Substitutions in a nanobody directed at a RelE/ParE family toxin

A glutamate projects from a helix at the site studied here, with small and hydrophobic residues around it and a β-strand nearby. The target was a type II toxin-antitoxin system RelE/ParE family toxin from Haloferacales, and the binder was a nanobody. All structures and outcomes reflect a computer model's view of the interface, and none came from a laboratory measurement.

Target sequence: MSVARLKETLESLSKTVFEKQFRLDYQDLEDKVQEAVAEAIEELATEYLTEPWNHPQVKYIPDQGEIWRLKIGNQGKDIDHRIFFDINDEGLVFLTVEHRDHAYQS

Starting nanobody: QVQLQESGGGLVQPGGSLRLSCAASGTDFDSFFMGWYRQAPGKERELVASIIGDGVTSYAESVEGRFTISRDNVKNTLYLQMNSLKPEDTAMYYCRDFNSNSWGQGTQVTVSS

Co-folded model of the target and the binder:
Amino acid sequence: MSVARLKETLESLSKTVFEKQFRLDYQDLEDKVQEAVAEAIEELATEYLTEPWNHPQVKYIPDQGEIWRLKIGNQGKDIDHRIFFDINDEGLVFLTVEHRDHAYQS
Amino acid sequence: QVQLQESGGGLVQPGGSLRLSCAASGTDFDSFFMGWYRQAPGKERELVASIIGDGVTSYAESVEGRFTISRDNVKNTLYLQMNSLKPEDTAMYYCRDFNSNSWGQGTQVTVSS
């Protein structure tokens, strides 16, 4: 789906959806991480809602089911997380949030 | 089809307090992400406070420490407790449900001596 068509969809719907897994992930975060994630959600859902790809920390990830990633924090810092989201006919859909260290817990 | 109804606005003196309420109803209501906005005459509508999840809150710098957002999931009601009110807090206040992109009609807050 082209960026122009995605923009039209987001302008038409103007809403956010939080999937169950995202809510569970969020619940398990430390307080300071929850605050950082909430701030990022607010920014994305207000300032960038119709054009989330304009956010400097957003990246498109075609190889993982054509989803998007919003980076939270800095590499090697206390807060170093990723929010994964989709853009579809339900709006801006938050899927999961995970810490970069996820790979060390396999 | 979410319906939001604000109440609790009015005229108050500087330093006073008000509590706004936003009663929510409808078949698709989801309270995960809600907020209060305000719009003063001649200004753009601005986000004042938001609440996400189990009560993680965020505030505009201009109201932090004076305003408190909260909610009652049994009554489906969002609150804004406003303390130490200032003339610059004068505005129409709106409740928003971000998931359905629903807005209330607003309640006027006027802070004047």

Residues are numbered sequentially along each chain, not by an antibody scheme. In the starting model, the nanobody's Asp30 formed a salt bridge with the target's Arg23, while Phe32 and Phe33 of CDR1 lay against the target's Phe18 and its surroundings. CDR2 faced the helix carrying Glu35, Ala38 and Glu42, and CDR3 reached the target's Ser14 and Lys15. Every substitution was made in the nanobody and compared with the working design, the best one up to that point.

Trial 1. Following S58R in CDR2, predicted binding was greatly enhanced. Ser58 had made a hydrogen bond to the target's Glu42. Arg58 formed a salt bridge with that glutamate and also lay along Ala38 and Glu39. A long, positively charged side chain probably suited this acidic helix face by supplying both charge pairing and surface contact. S58R entered the working design.

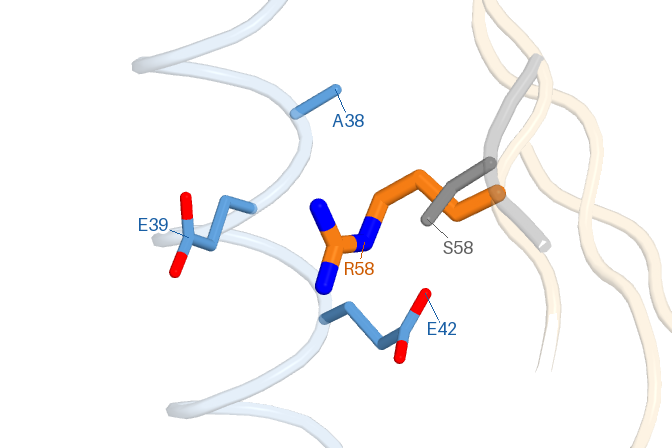
S58R beside the target's Ala38, Glu39 and Glu42, with the old side chain in gray, the new one in orange and target residues in blue. In every panel, a dashed line is a polar contact in that particular model; only those that persist from model to model count as bonds in the text.

Trial 2. With S100Y in CDR3, the prediction left the working design as the better binder. Tyr100 only grazed the target's Lys15, as the serine had, so the ring added bulk without finding a partner. The backbone of the nanobody's Phe98 gained a hydrogen bond to Thr16, but Phe33 lost contact with the target's Ala45, and Ile52 with Ile41. These hydrophobic losses may have outweighed the gain, and Ser100 was retained.

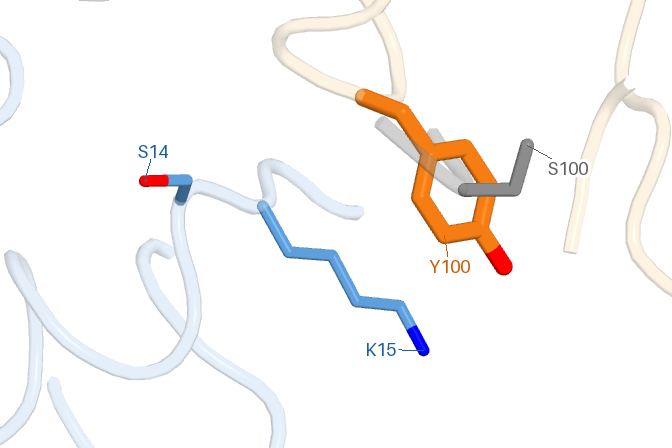
S100Y with the target's Ser14 and Lys15.

Trial 3. The form carrying F33Y, V56Q and N99G was predicted to grip the target far less tightly. In CDR1, Tyr33 kept the target's Phe18 and Ile41 and hydrogen-bonded to the Ala38 backbone, but gave up Thr16, Glu42 and Ala45. In CDR2, Gln56 exchanged contacts with Glu35 and Ala38 for contact with Gln34 and hydrogen bonds to Tyr26 and the Asp31 backbone. In CDR3, Gly99 paired with the Thr16 backbone.

Other contacts shifted too. The nanobody's Tyr37 gained a hydrogen bond to Glu42, while Ser50 lost one and Arg58 no longer lay against that residue. The rearrangement around Glu42 may have been costly, but no single substitution could be blamed, and the set was dropped.

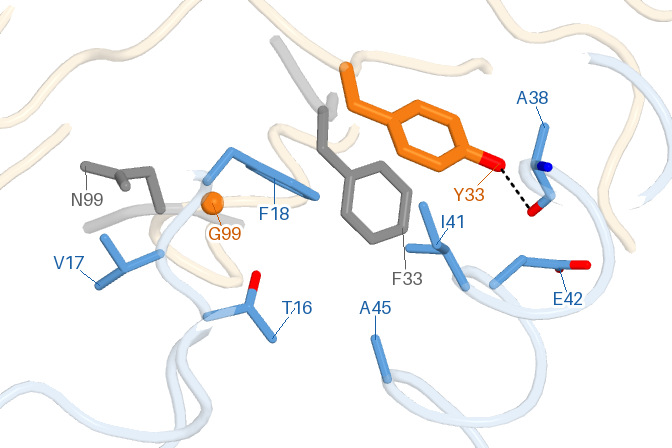
F33Y and N99G with target residues including Thr16, Phe18, Ala38, Ile41 and Glu42.

Trial 4. When the binder carried F98G in CDR3, its predicted affinity fell sharply. Phe98 had formed a backbone hydrogen bond with the target's Thr16, whereas the variant could not be placed reliably on the target. Glycine can make the same bond, so the ring may have been needed to support the loop's shape. Phe98 stayed.

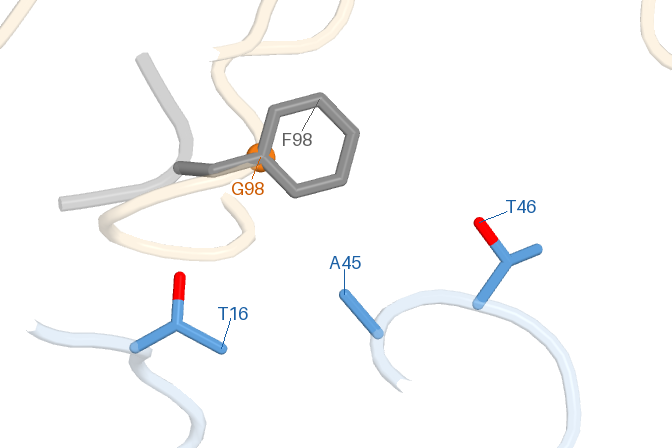
F98G near the target's Thr16, Ala45 and Thr46.

Trial 5. In the variant with F33Y alone, predicted recognition of the target was better. Tyr33 preserved the phenylalanine's contacts with the target's Phe18, Ile41, Glu42 and Ala45, and added a hydrogen bond to Glu42. Its contact with Thr16 disappeared, as did those of the nanobody's Ile52 with Tyr26 and Ile41. Tyrosine appeared to suit a spot where a hydrophobic patch borders a carboxylate, offering a ring to one and a hydroxyl to the other. F33Y joined S58R in the working design.

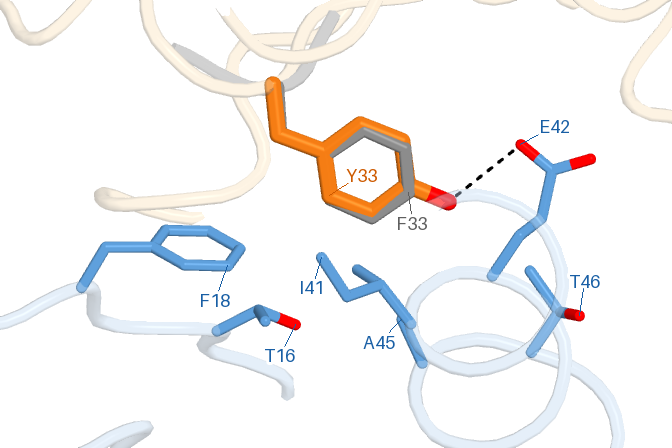
F33Y among target residues including Phe18, Ile41, Glu42 and Ala45.

Trial 6. Following F32Y, Y33K and N101I together, predicted binding was greatly reduced, and the model found no dependable arrangement of the complex. Previously, Phe32 had rested against the target's Phe18, Phe22, Arg23 and Tyr26, Tyr33 had bridged the hydrophobic patch and Glu42, and Asn101 had hydrogen-bonded to the Leu13 backbone. Lysine lacks the ring and isoleucine the polar amide, but their effects could not be separated from that of F32Y. None was kept.

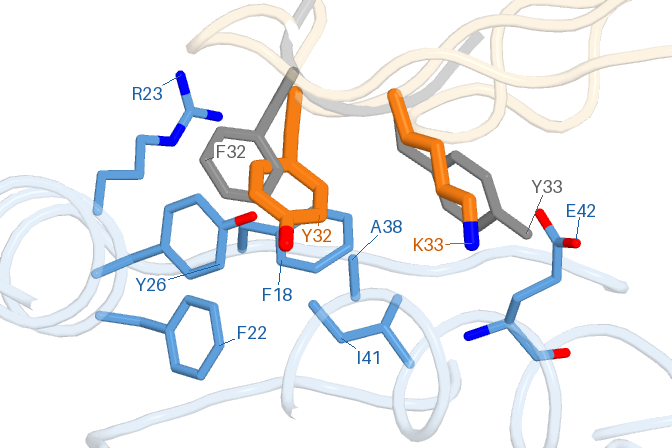
F32Y and Y33K, with the variant laid onto the earlier design's pose, near the target's Phe18, Phe22, Tyr26, Ile41 and Glu42.

Trial 7. With V56Q alone, the working design was predicted to remain the better binder. Gln56 retained the valine's contacts with the target's Glu35 and Ala38 and extended to Gln34, but formed no hydrogen bond. An amide left without a partner may have been a liability, although the contacts gave no clear explanation. The substitution was not adopted.

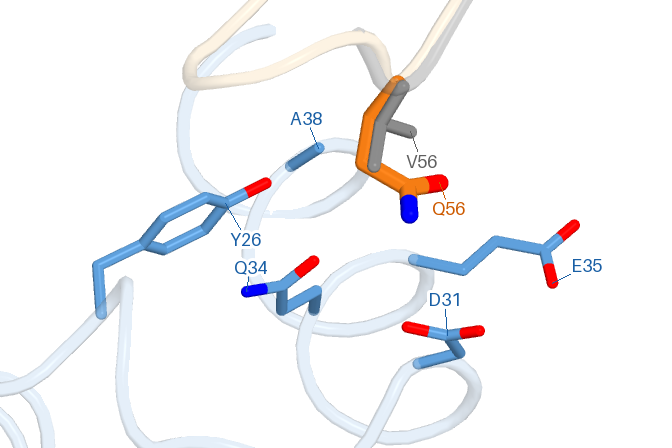
V56Q near the target's Gln34, Glu35 and Ala38.

Trial 8. The D30S, R58S and F98R form was predicted to hold the target far less tightly and had no trustworthy binding position. It gave up the side chains that made salt bridges from Asp30 to the target's Arg23 and from Arg58 to Glu42, along with the Phe98 ring that now touched Ala45. Trial 1 suggested that reverting Arg58 contributed, but each substitution's share was unknown. All were discarded.

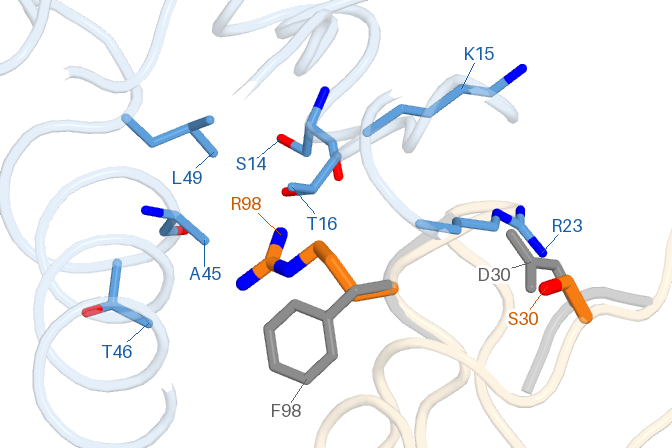
F98R and D30S, with the variant laid onto the earlier design's pose, near the target's Thr16, Arg23 and Ala45.

Trial 9. When the binder carried F98S, its computed affinity fell. Ser98 kept the backbone hydrogen bond with the target's Thr16 but did not reach Ala45, and the nanobody's Tyr33 also lost that contact. Backbone pairing therefore seemed insufficient without a hydrophobic side chain beside it. The working design was unchanged.

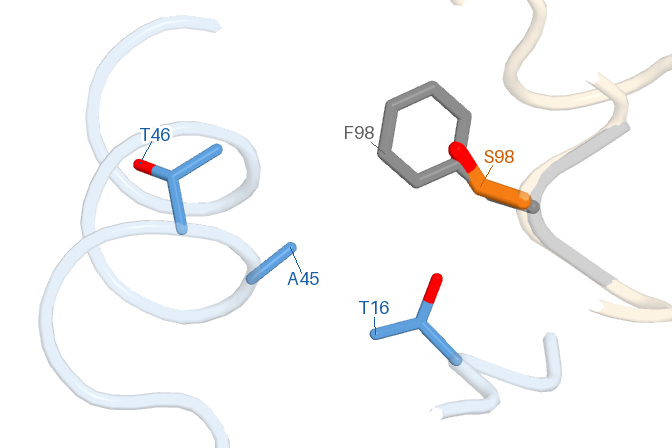
F98S near the target's Thr16, Ala45 and Thr46.

Trial 10. In the R58H variant, predicted recognition was far poorer, and its placement on the target was uncertain. Histidine is shorter than arginine and mostly uncharged at neutral pH, so it was unlikely to reproduce the salt bridge to the target's Glu42 or the reach along Ala38 and Glu39. Serine had supported binding here in the starting model, so the rigid ring may also have fitted badly. Arg58 was retained.

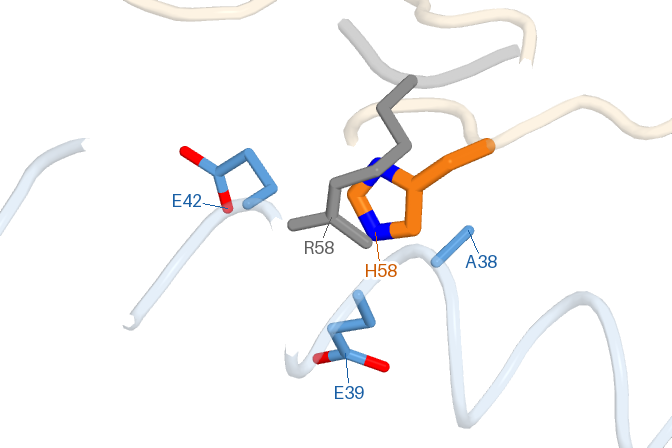
R58H beside the target's Ala38, Glu39 and Glu42.

Trial 11. Following F98H, predicted binding was reduced. His98 kept the backbone pairing with the target's Thr16 and added further hydrogen bonding to that residue, but lost Ala45. Tyr33 also left Ala45, and Arg58 lay less closely against Glu42. The smaller, more polar ring apparently could not replace the hydrophobic contact of phenylalanine, and it was not kept.

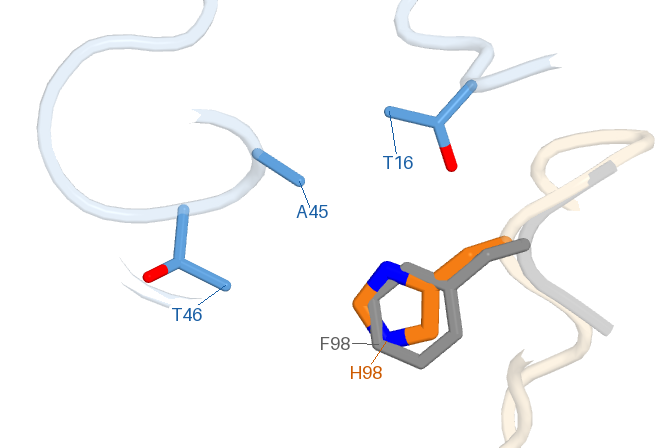
F98H near the target's Thr16, Ala45 and Thr46.

Trial 12. With D30S, Y33H and I52M combined, the working design was predicted to be much the better binder, and the variant could not be positioned with confidence. The substitutions removed the charge that paired with the target's Arg23, shrank the ring spanning Phe18 and Glu42, and put a more flexible side chain at the CDR2 position that had touched Ala38. Any of these could have contributed, and the set was rejected.

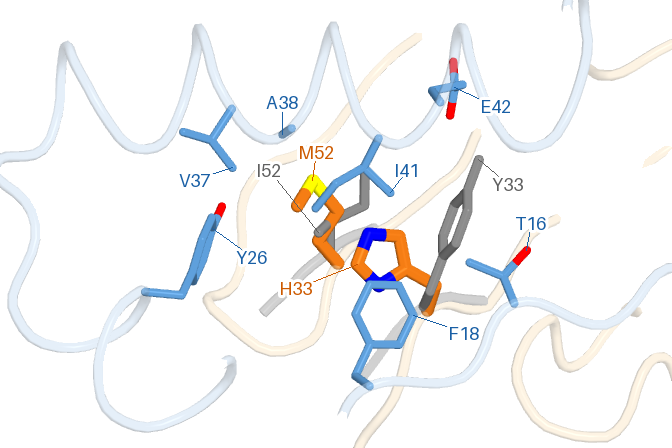
Y33H and I52M, with the variant laid onto the earlier design's pose, near the target's Phe18, Ala38, Ile41 and Glu42.

Trial 13. The F98Y form was predicted to grip the target far less tightly, and no reliable complex emerged. Tyrosine adds only a hydroxyl to the ring that had touched the target's Ala45. One interpretation was that this space tolerated neither extra length nor polarity, in contrast to position 33, where the hydroxyl had a partner. Phe98 again stayed.

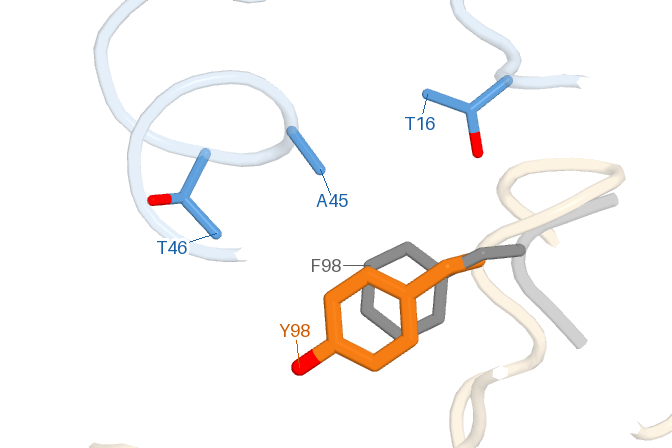
F98Y near the target's Thr16, Ala45 and Thr46.

Trial 14. When the binder carried D54L in CDR2, its predicted affinity dropped steeply. Asp54 had only brushed the target's Gln27 and Gln34, and Leu54 made no consistent contact, while Tyr33 lost Ala45. These small differences did not explain the size of the effect, though the aspartate may have helped to shape the CDR2 turn. Asp54 was retained.

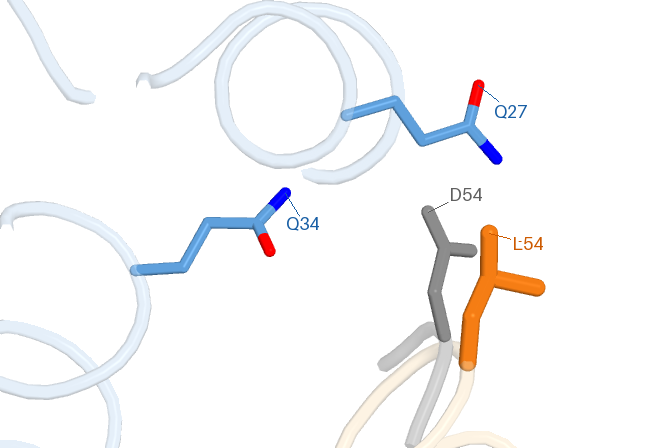
D54L near the target's Gln27 and Gln34.

Trial 15. In the Y33P variant, predicted recognition was far poorer. The nanobody took a different position, with Pro33 against the target's Tyr60 and Trp68 instead of Phe18, Ile41, Glu42 and Ala45. Proline has neither an aromatic ring nor a hydroxyl, and it constrains the backbone, so the original site had probably lost an anchor. The substitution was discarded.

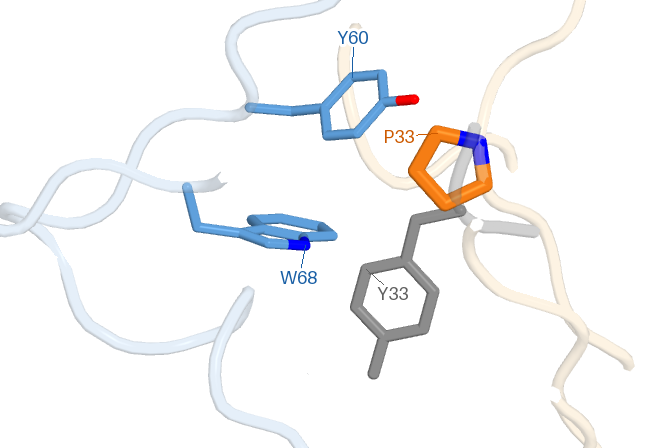
Y33P, with the old binder laid onto the new pose, beside the target's Tyr60 and Trp68.

Trial 16. Following F32E, Y33P and I52F, predicted binding was greatly reduced, and the nanobody was again displaced. Glu32 made no stable contact, Pro33 met the target's Tyr60 and Trp68, and Phe52 lay against Trp53, Trp68 and Ile87. Y33P alone had been enough to move the binder, so little could be concluded about the other substitutions except that they did not rescue it. None was carried forward.

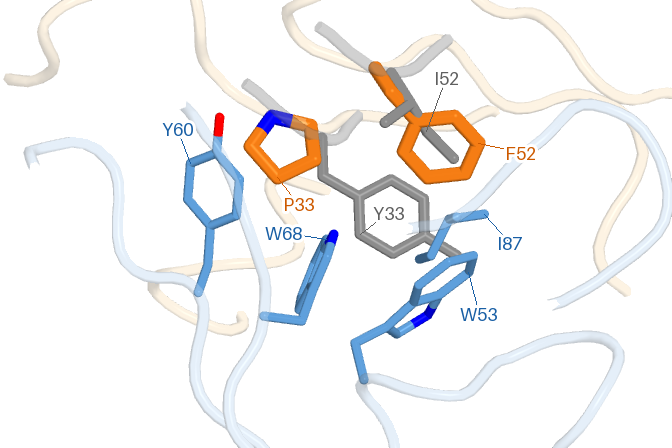
Y33P and I52F, with the old binder laid onto the new pose, near the target's Trp53, Tyr60, Trp68 and Ile87.

Trial 17. With Y33R, N99D and S100G together, the prediction strongly favored the working design, and the variant's binding position was unresolved. Asn99 and Ser100 had only skimmed the target's strand around Lys15, whereas Tyr33 had been central. Arginine could in principle pair with Glu42 but would cover Phe18 and Ile41 poorly. That was a plausible cause, though it was not isolated, and the set was dropped.

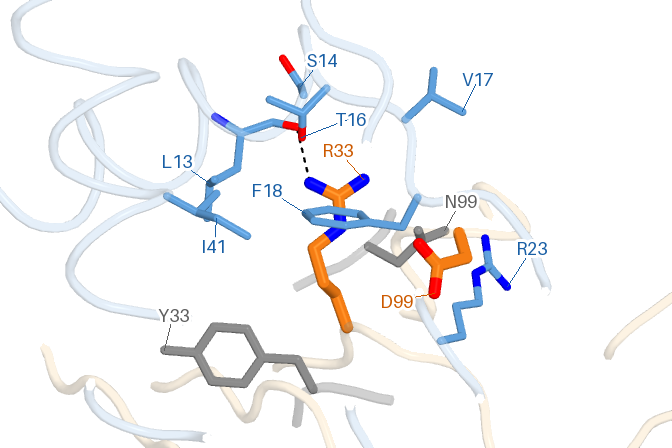
Y33R and N99D near target residues including Thr16, Val17, Phe18 and Ile41.

Trial 18. The G55S, V56Q and N99G form was predicted to grip the target more tightly, and all were kept. In CDR2, Ser55 lightly touched the target's Gln34, where glycine had made no consistent contact. Gln56 lay along Gln34, Glu35 and Ala38 and, unlike in trial 7, hydrogen-bonded to the Asp31 backbone. Gly99 replaced glancing contacts with backbone pairing to Thr16, and the nanobody's Ile52 regained Ile41.

This variant differed from that of trial 3 only by G55S, so Ser55 mattered in this combination. Its slight contact did not explain why, and an effect on the shape of CDR2 was one possibility.

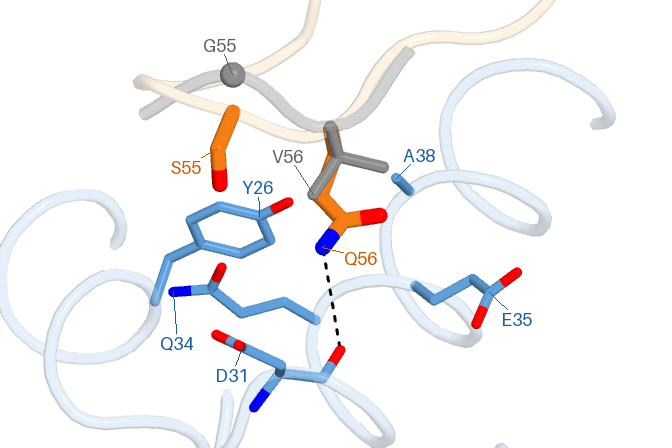
V56Q and G55S near the target's Asp31, Gln34, Glu35 and Ala38.

The best design overall carried F33Y, G55S, V56Q, S58R and N99G. Its modelled interface was confident, and it was predicted to bind far better than the starting nanobody.

Final nanobody: QVQLQESGGGLVQPGGSLRLSCAASGTDFDSFYMGWYRQAPGKERELVASIIGDSQTRYAESVEGRFTISRDNVKNTLYLQMNSLKPEDTAMYYCRDFGSNSWGQGTQVTVSS

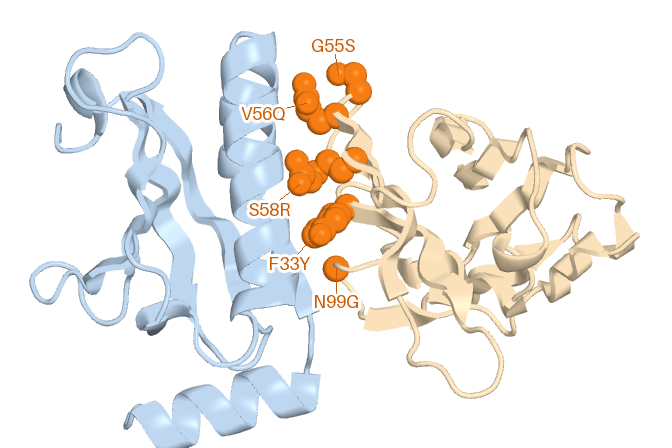
The whole final complex, with the target in pale blue, the binder in pale orange and the side chains that differ from the start as orange spheres.

The predictions favored a binder organized around the target's Glu42 and the neighboring hydrophobic patch of Phe18, Ile41 and Ala45. The clearest preferences were a long cationic arginine at nanobody position 58 and a tyrosine at 33, whose ring covered the patch while its hydroxyl reached the glutamate. Along the target's strand, they favored backbone pairing with Thr16 from Phe98 and Gly99, with phenylalanine outperforming every replacement tried at 98. Gln56 was favorable only alongside Ser55 and Gly99. The acidic Asp30, aromatic Phe32, hydrophobic Ile52 and polar Asn101 completed the interface, although none was tested alone.

The predictions disfavored smaller or more polar residues at 98, proline at 33, histidine at 58, leucine at 54 and tyrosine at 100. Every combination that removed the six-membered aromatic ring at 33 also fared badly, and new hydrogen bonds did not compensate in variants that lost the hydrophobic contact with the target's Ala45.